# A minibinder for an Arc-like protein from Acidovorax

The surface this binder covers is a long stretch of helices, where hydrophobic patches alternate with charged and polar side chains. It belongs to an Arc-like DNA binding domain-containing protein from Acidovorax.

Target sequence: MSIRFFEKIRFDVHNLGMATDRHQAPSYPLRMPDELKARVQAAAEESGRSLHAELLARLEGSFRAENESFKREIEAQVSSVLARSDTLSLRIDLIKSRMDNLFTRAHLISSETERMAKDAQTDEDFAKAEARIAEYNEIQTEAAALGAQAEQLIAERDAELQRMHTLKEALREYRERLEAKPASRPKT

Starting binder: MIIFGGSDTREDRILDELKIYKEKLERELKKFNKKYNPGRSNGDGRDFDRDDAKDILDMLKDL

The structures and binding effects discussed here are computed, and none has been measured.

The binder has 63 residues and lays two helices along the target. Below, residues numbered up to 63 are the binder's, and higher numbers are the target's. Each mutant makes its swaps in the incumbent, the best design so far, and is compared with it.

## Phenylalanine 32 to alanine, tyrosine 36 to alanine, methionine 59 to isoleucine

Predicted binding deteriorates after these swaps. On the first helix, Phe32 rests against the target's Ile95, Lys96, Met99 and Ala150, while Tyr36 covers Ile92 and hydrogen-bonds to Asp93. Alanines hardly reach this surface, probably leaving it underfilled. On the second helix, Ile59 keeps Leu171 but loses Arg172.

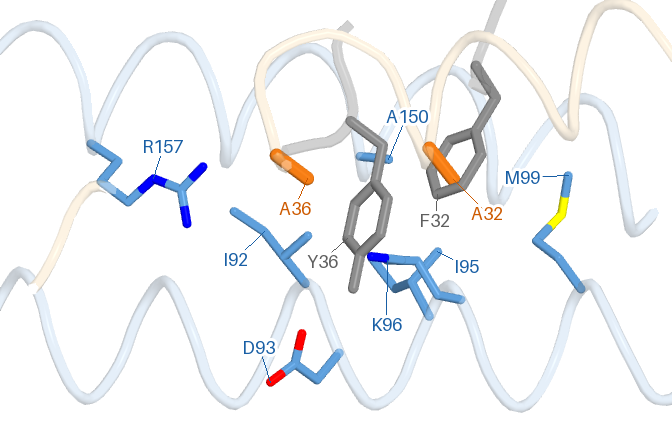
Phenylalanine 32 and tyrosine 36 to alanine near Ile92, Asp93, Lys96 and Met99, with old side chains gray, new ones orange and target residues blue. Dashes in these pictures mark polar contacts in a single prediction; the text goes by what most predictions agree on, which may be fewer bonds.

## Isoleucine 14 to histidine, glutamate 17 to phenylalanine, methionine 59 to aspartate

This mutant is predicted to underperform the incumbent. Ile14 occupies a largely nonpolar patch formed by Ala117, Phe126, Ala129 and Ile133. Histidine hydrogen-bonds to neighboring Glu130 but loses both alanines, plausibly a poor trade. Phe17 only grazes Ile133, and Asp59 exchanges Arg172 for a backbone hydrogen bond with Arg175.

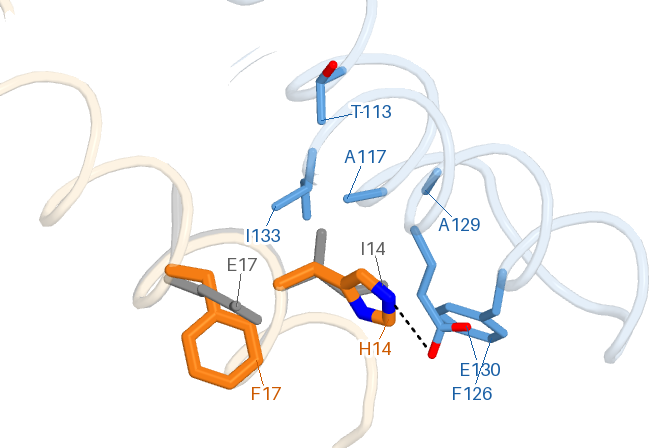
Isoleucine 14 to histidine and glutamate 17 to phenylalanine, beside Phe126, Glu130 and Ile133.

## Arginine 10 to lysine, tyrosine 36 to alanine, arginine 46 to histidine

The computed verdict is that binding worsens. Arg10 forms salt bridges with Asp123 and Glu130, whereas lysine keeps only Asp123. Ala36 again gives up the hydrogen bond to Asp93 and most of its nonpolar contact. Position 46 has no steady partner before or after.

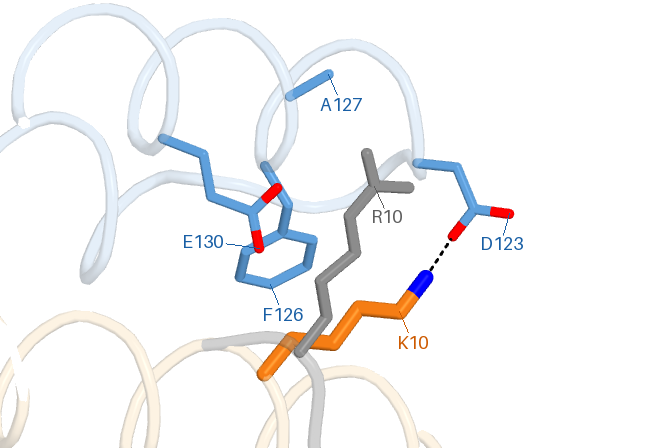
Arginine 10 to lysine, with Asp123, Phe126 and Glu130.

## Arginine 10 to lysine, leucine 25 to methionine, aspartate 49 to tyrosine

The prediction puts this mutant on par with the incumbent. Flexible Met25 keeps leucine's contacts with Tyr136 and Gln140 and extends toward Leu102, Phe103 and Ala106. Tyr49 trades a hydrogen bond to Ser85 for contact with Arg157. Lys10 again misses Glu130, suggesting that this loss can be absorbed and that Ala36 was the previous mutant's larger problem.

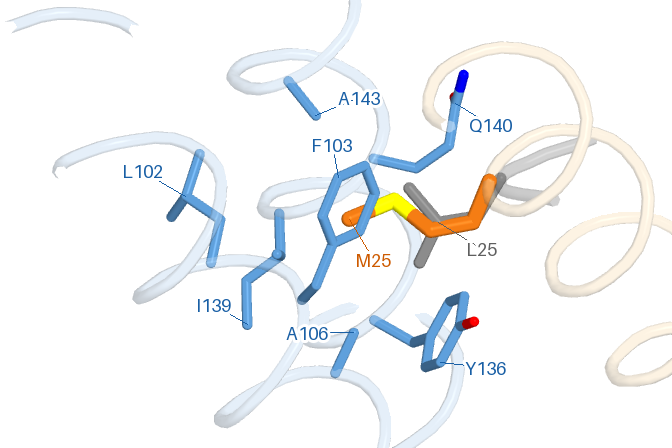
Leucine 25 to methionine, among Leu102, Phe103, Tyr136 and Gln140.

## Leucine 25 to aspartate, phenylalanine 32 to tyrosine, arginine 50 to glutamate

Modelled binding weakens with these swaps. Asp25 hydrogen-bonds to Tyr136 and Gln140, but brings a charge, costly to bury, close to a hydrophobic patch. Tyr32 bonds to the backbone of Lys96 while losing Ile95 and Ala150. Glu50 forfeits the salt bridge to Asp86. Any of these could contribute.

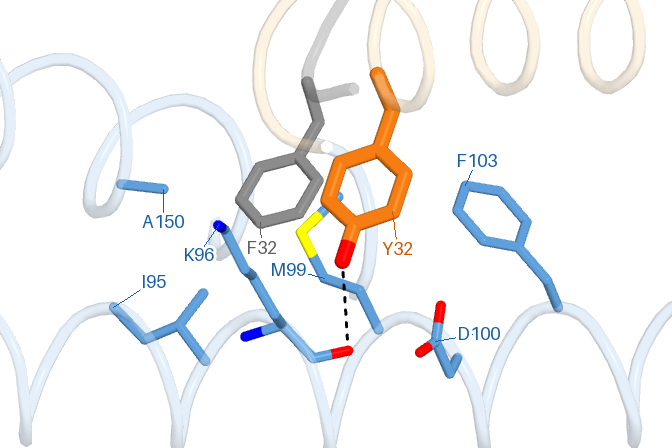
Phenylalanine 32 to tyrosine, near Ile95, Lys96, Met99 and Ala150.

## Glutamate 28 to threonine, leucine 29 to lysine, lysine 31 to arginine

This mutant is predicted to outperform the incumbent, and all its swaps carry forward. Lys31 only brushed Glu151, but Arg31 lies against it and forms a salt bridge. Thr28 shifts contact from Ala144 to Ala143, and Lys29 still touches Phe103, presumably through its hydrocarbon stem. The new bridge is an attractive explanation, although no mutant isolates it.

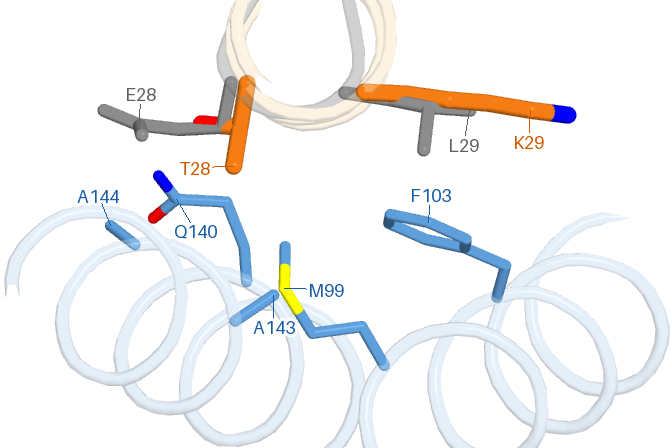
Glutamate 28 to threonine and leucine 29 to lysine, with Phe103, Ala143 and Ala144.

## Threonine 28 to tyrosine, lysine 29 to phenylalanine, arginine 31 to lysine

This is likely a poorer binder than the new incumbent, according to the prediction. Tyr28 hydrogen-bonds to the target backbone at Ala143, Ala144 and Gly147, and Phe29 adds Met99 and Leu102. Lys31, however, loses Glu151. The result fits a useful role for Arg31, though the bulky rings may carry their own cost.

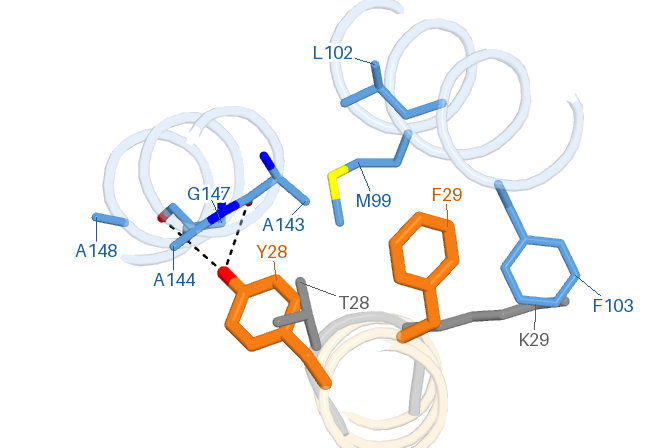
Threonine 28 to tyrosine and lysine 29 to phenylalanine, near Met99, Phe103, Ala143 and Gly147.

## Tyrosine 21 to glutamate, aspartate 49 to threonine, leucine 63 to lysine

Predicted binding remains comparable. Glu21 loses Ile133 but hydrogen-bonds to Asn137, and Thr49 touches the target only lightly. At the binder's tip, Leu63 sits against Phe70, Lys71 and Tyr174, whereas lysine retains just a backbone hydrogen bond with Lys71. That terminal packing appears dispensable.

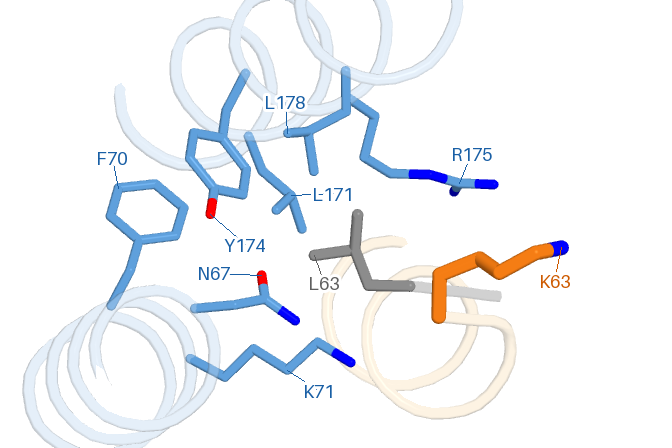
Leucine 63 to lysine, beside Phe70, Lys71 and Tyr174.

## Isoleucine 14 to phenylalanine, lysine 24 to asparagine, isoleucine 56 to valine

In the model, this mutant falls short of the incumbent. Phe14 gains Thr113 but loses Phe126, and nearby Leu18 loses Thr113 and Tyr136. As with histidine, a ring may fit here less well than isoleucine. The shorter Val56 gives up Met164 and Leu167, and Asn24 scarcely reaches Gln140.

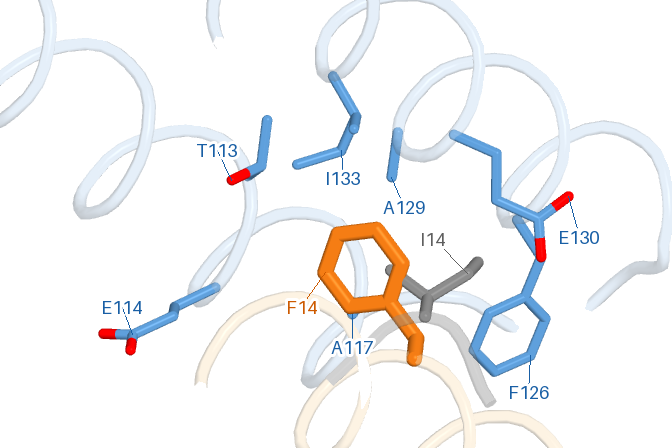
Isoleucine 14 to phenylalanine, among Thr113, Ala117, Phe126 and Ile133.

## Leucine 18 to threonine, leucine 60 to tryptophan, leucine 63 to lysine

The predicted verdict is weaker binding. Leu18 spans Ser110, Thr113, Glu114 and Tyr136, while small, polar threonine holds only Ser110. Trp60 keeps leucine's partners, Lys71, Ile74, Glu75 and Leu171, so its bulk adds no new ones. Lys63 comes free, but it was tolerated earlier, which points toward positions 18 and 60.

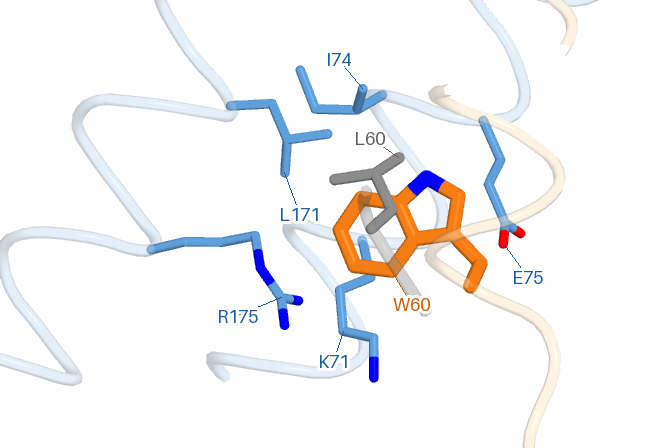
Leucine 60 to tryptophan near Lys71, Ile74, Glu75 and Leu171, with the old binder superimposed on the new pose.

## Leucine 25 to phenylalanine, phenylalanine 32 to valine, leucine 60 to arginine

This mutant is predicted to be a far poorer binder. Val32 loses Met99 and Ala150. Arg60 forms a salt bridge with Glu75 but abandons Ile74 and Leu171. Phe25 reaches further, to Leu102, Ala106 and Ile139, yet Ile14 loses Phe126 and Ala129. Weakening hydrophobic contacts on both helices at once may explain the large drop.

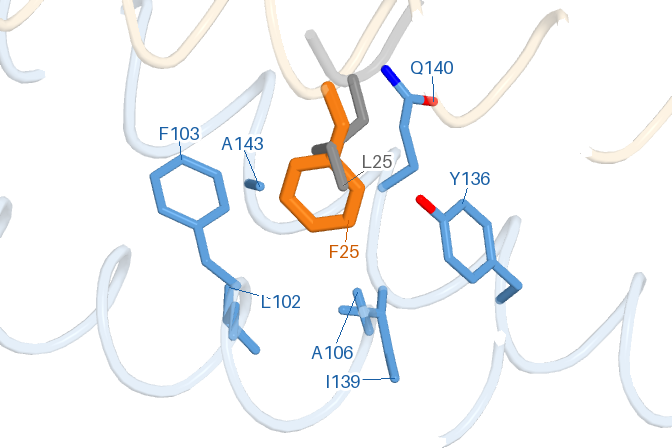
Leucine 25 to phenylalanine, among Leu102, Phe103, Tyr136 and Ile139.

## Glutamate 11 to lysine, aspartate 52 to valine, leucine 63 to lysine

Computed binding stays about the same. Lys11 keeps Ala117 and loses Lys118. Val52 gives up aspartate's salt bridge to Lys168 but retains Met164 and adds His165, so packing may substitute for charge here. Lys63 merely skims Arg175.

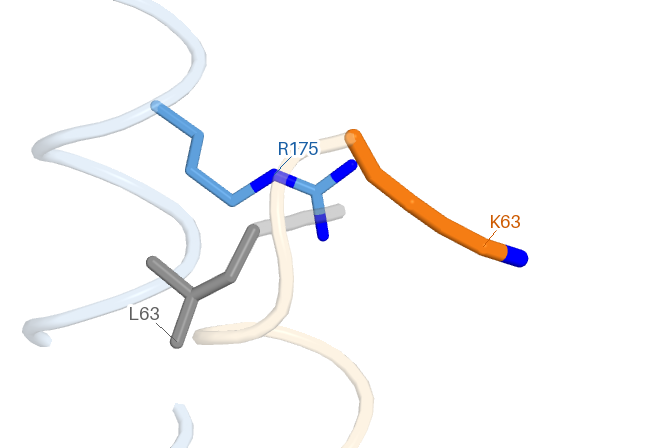
Leucine 63 to lysine near Arg175, with the old binder superimposed on the new pose.

## Leucine 18 to phenylalanine, lysine 22 to glutamate, lysine 35 to arginine

This mutant is predicted to perform like the incumbent. Unlike threonine, Phe18 preserves Thr113 and Tyr136, and it adds Ile133. Glu22 loses the salt bridge to Glu114 but still hydrogen-bonds to Ser110. Arg35 gains a bridge to Glu151 and touches Ile154. Gains and losses may cancel.

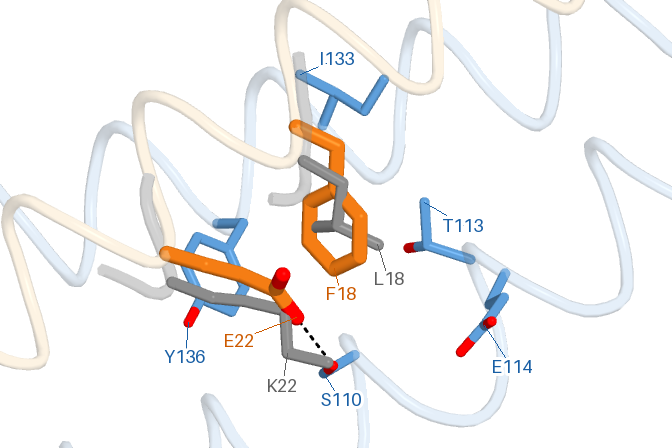
Leucine 18 to phenylalanine and lysine 22 to glutamate, with Ser110, Glu114, Ile133 and Tyr136.

## Arginine 10 to methionine, leucine 25 to tryptophan, leucine 60 to valine

The modelled verdict is that binding worsens. Uncharged Met10 keeps Phe126 but cannot bridge to Asp123 or Glu130, and the binder's Glu17 now sits near like-charged Glu130. Trp25 spreads from Leu102 to Ala143 and bonds to the backbone of Tyr136, while Val60 keeps leucine's partners. The lost charge is a plausible cause, though either size change could matter.

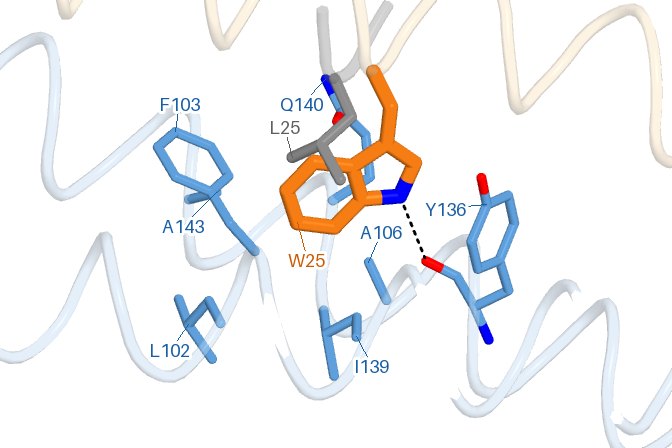
Leucine 25 to tryptophan, among Leu102, Phe103, Tyr136 and Ile139.

## Glutamate 17 to glutamine, leucine 25 to serine, leucine 63 to phenylalanine

This mutant is expected to be on par with the incumbent. Gln17 keeps Ile133. Ser25 loses Phe103 but hydrogen-bonds to Gln140, so position 25 need not always be hydrophobic. Phe63 adds Arg175 and Leu178, which may offset that loss.

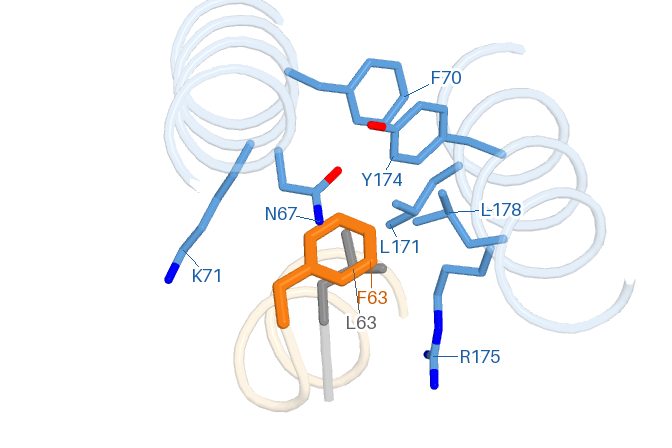
Leucine 63 to phenylalanine, beside Phe70, Tyr174, Arg175 and Leu178.

## Glutamate 17 to asparagine, aspartate 52 to glycine, methionine 59 to histidine

Predicted binding holds level after these swaps. Asn17 still meets Ile133, but Gly52 lets go of Met164 and Lys168, and His59 makes only glancing contact with Leu171 and Arg175. The contacts do not explain why these losses cost so little.

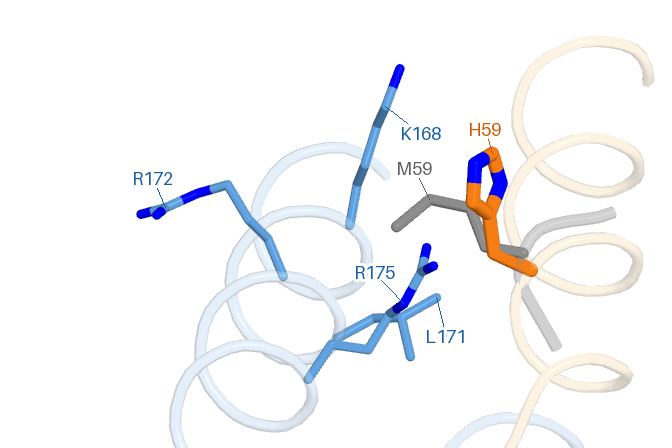
Methionine 59 to histidine, near Leu171, Arg172 and Arg175.

## Alanine 53 to lysine, leucine 57 to aspartate, leucine 63 to isoleucine

In the prediction, this mutant matches the incumbent. Position 53 moves its contact from Met164 to Leu82, and Asp57 loses only a faint touch on Glu75. Ile63 adds Arg175 and Leu178, and the binder's Asp62 bridges to Arg175. Again, extra contact at the tip brings no net benefit.

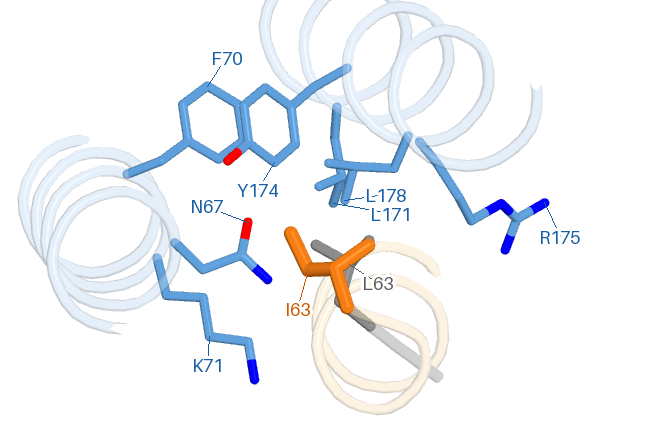
Leucine 63 to isoleucine, beside Phe70, Tyr174, Arg175 and Leu178.

## Phenylalanine 48 to glutamine, aspartate 49 to threonine, aspartate 52 to isoleucine

The computed verdict is improved binding, and this mutant becomes the incumbent. Gln48 keeps Leu161, while Thr49 moves from Leu161 to Met164. Ile52 replaces the salt bridge to Lys168 with packing against Met164, His165 and Lys168. Nearby, the binder's Asp44 gains a salt bridge to Arg157, and Arg46 meets Ser89. Removing the aspartates may suit this partly nonpolar surface, but Thr49 and Val52 brought no gain in earlier mutants, so the credit belongs to the combination.

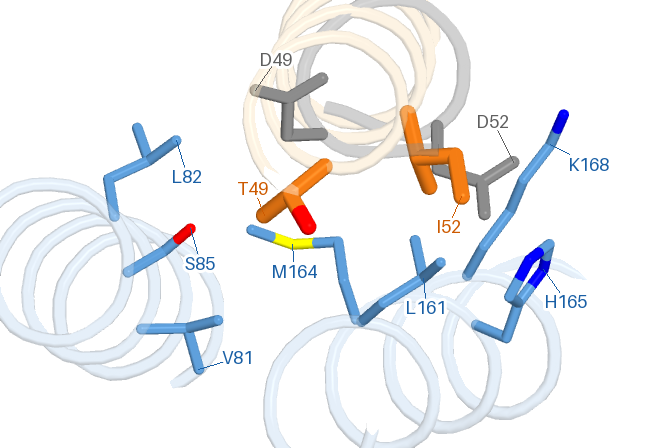
Aspartate 52 to isoleucine and aspartate 49 to threonine, near Leu161, Met164, His165 and Lys168.

## The resulting design

The best design carries Thr28, Lys29, Arg31, Gln48, Thr49 and Ile52. It is predicted to bind far better than the starting binder, with a confidently modelled interface.

Final sequence: MIIFGGSDTREDRILDELKIYKEKLERTKKRFNKKYNPGRSNGDGRDQTRDIAKDILDMLKDL

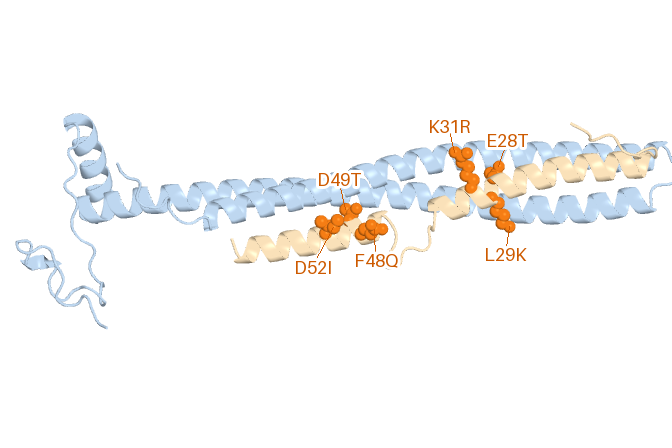
The final complex, with the target pale blue, the binder pale orange and side chains that differ from the start as orange spheres.

## What this target wants

The predictions favor well-fitted hydrophobic side chains along both binder helices, although grouped swaps make each assignment an inference. On the first, they favor isoleucine at 14, leucine or phenylalanine at 18, phenylalanine at 32 against the target's Met99, and tyrosine at 36 beside Asp93. On the second, they favor isoleucine at 52 and 56 around Met164, with glutamine at 48 and threonine at 49, and leucine at 60 against Ile74 and Leu171.

Positive charge is favored opposite the target's acids, with arginine at 10 for Asp123 and Glu130, at 31 for Glu151, and at 50 for Asp86. Positions 17 and 63 appear permissive.

The predictions argue against shrinking residues 18, 32, 36 or 56, putting rings at 14, replacing Leu60, or placing aspartate or a large aromatic at 25. Side chains that touch more of the target do not reliably improve predicted binding, so extra contact should not come at the expense of these anchors.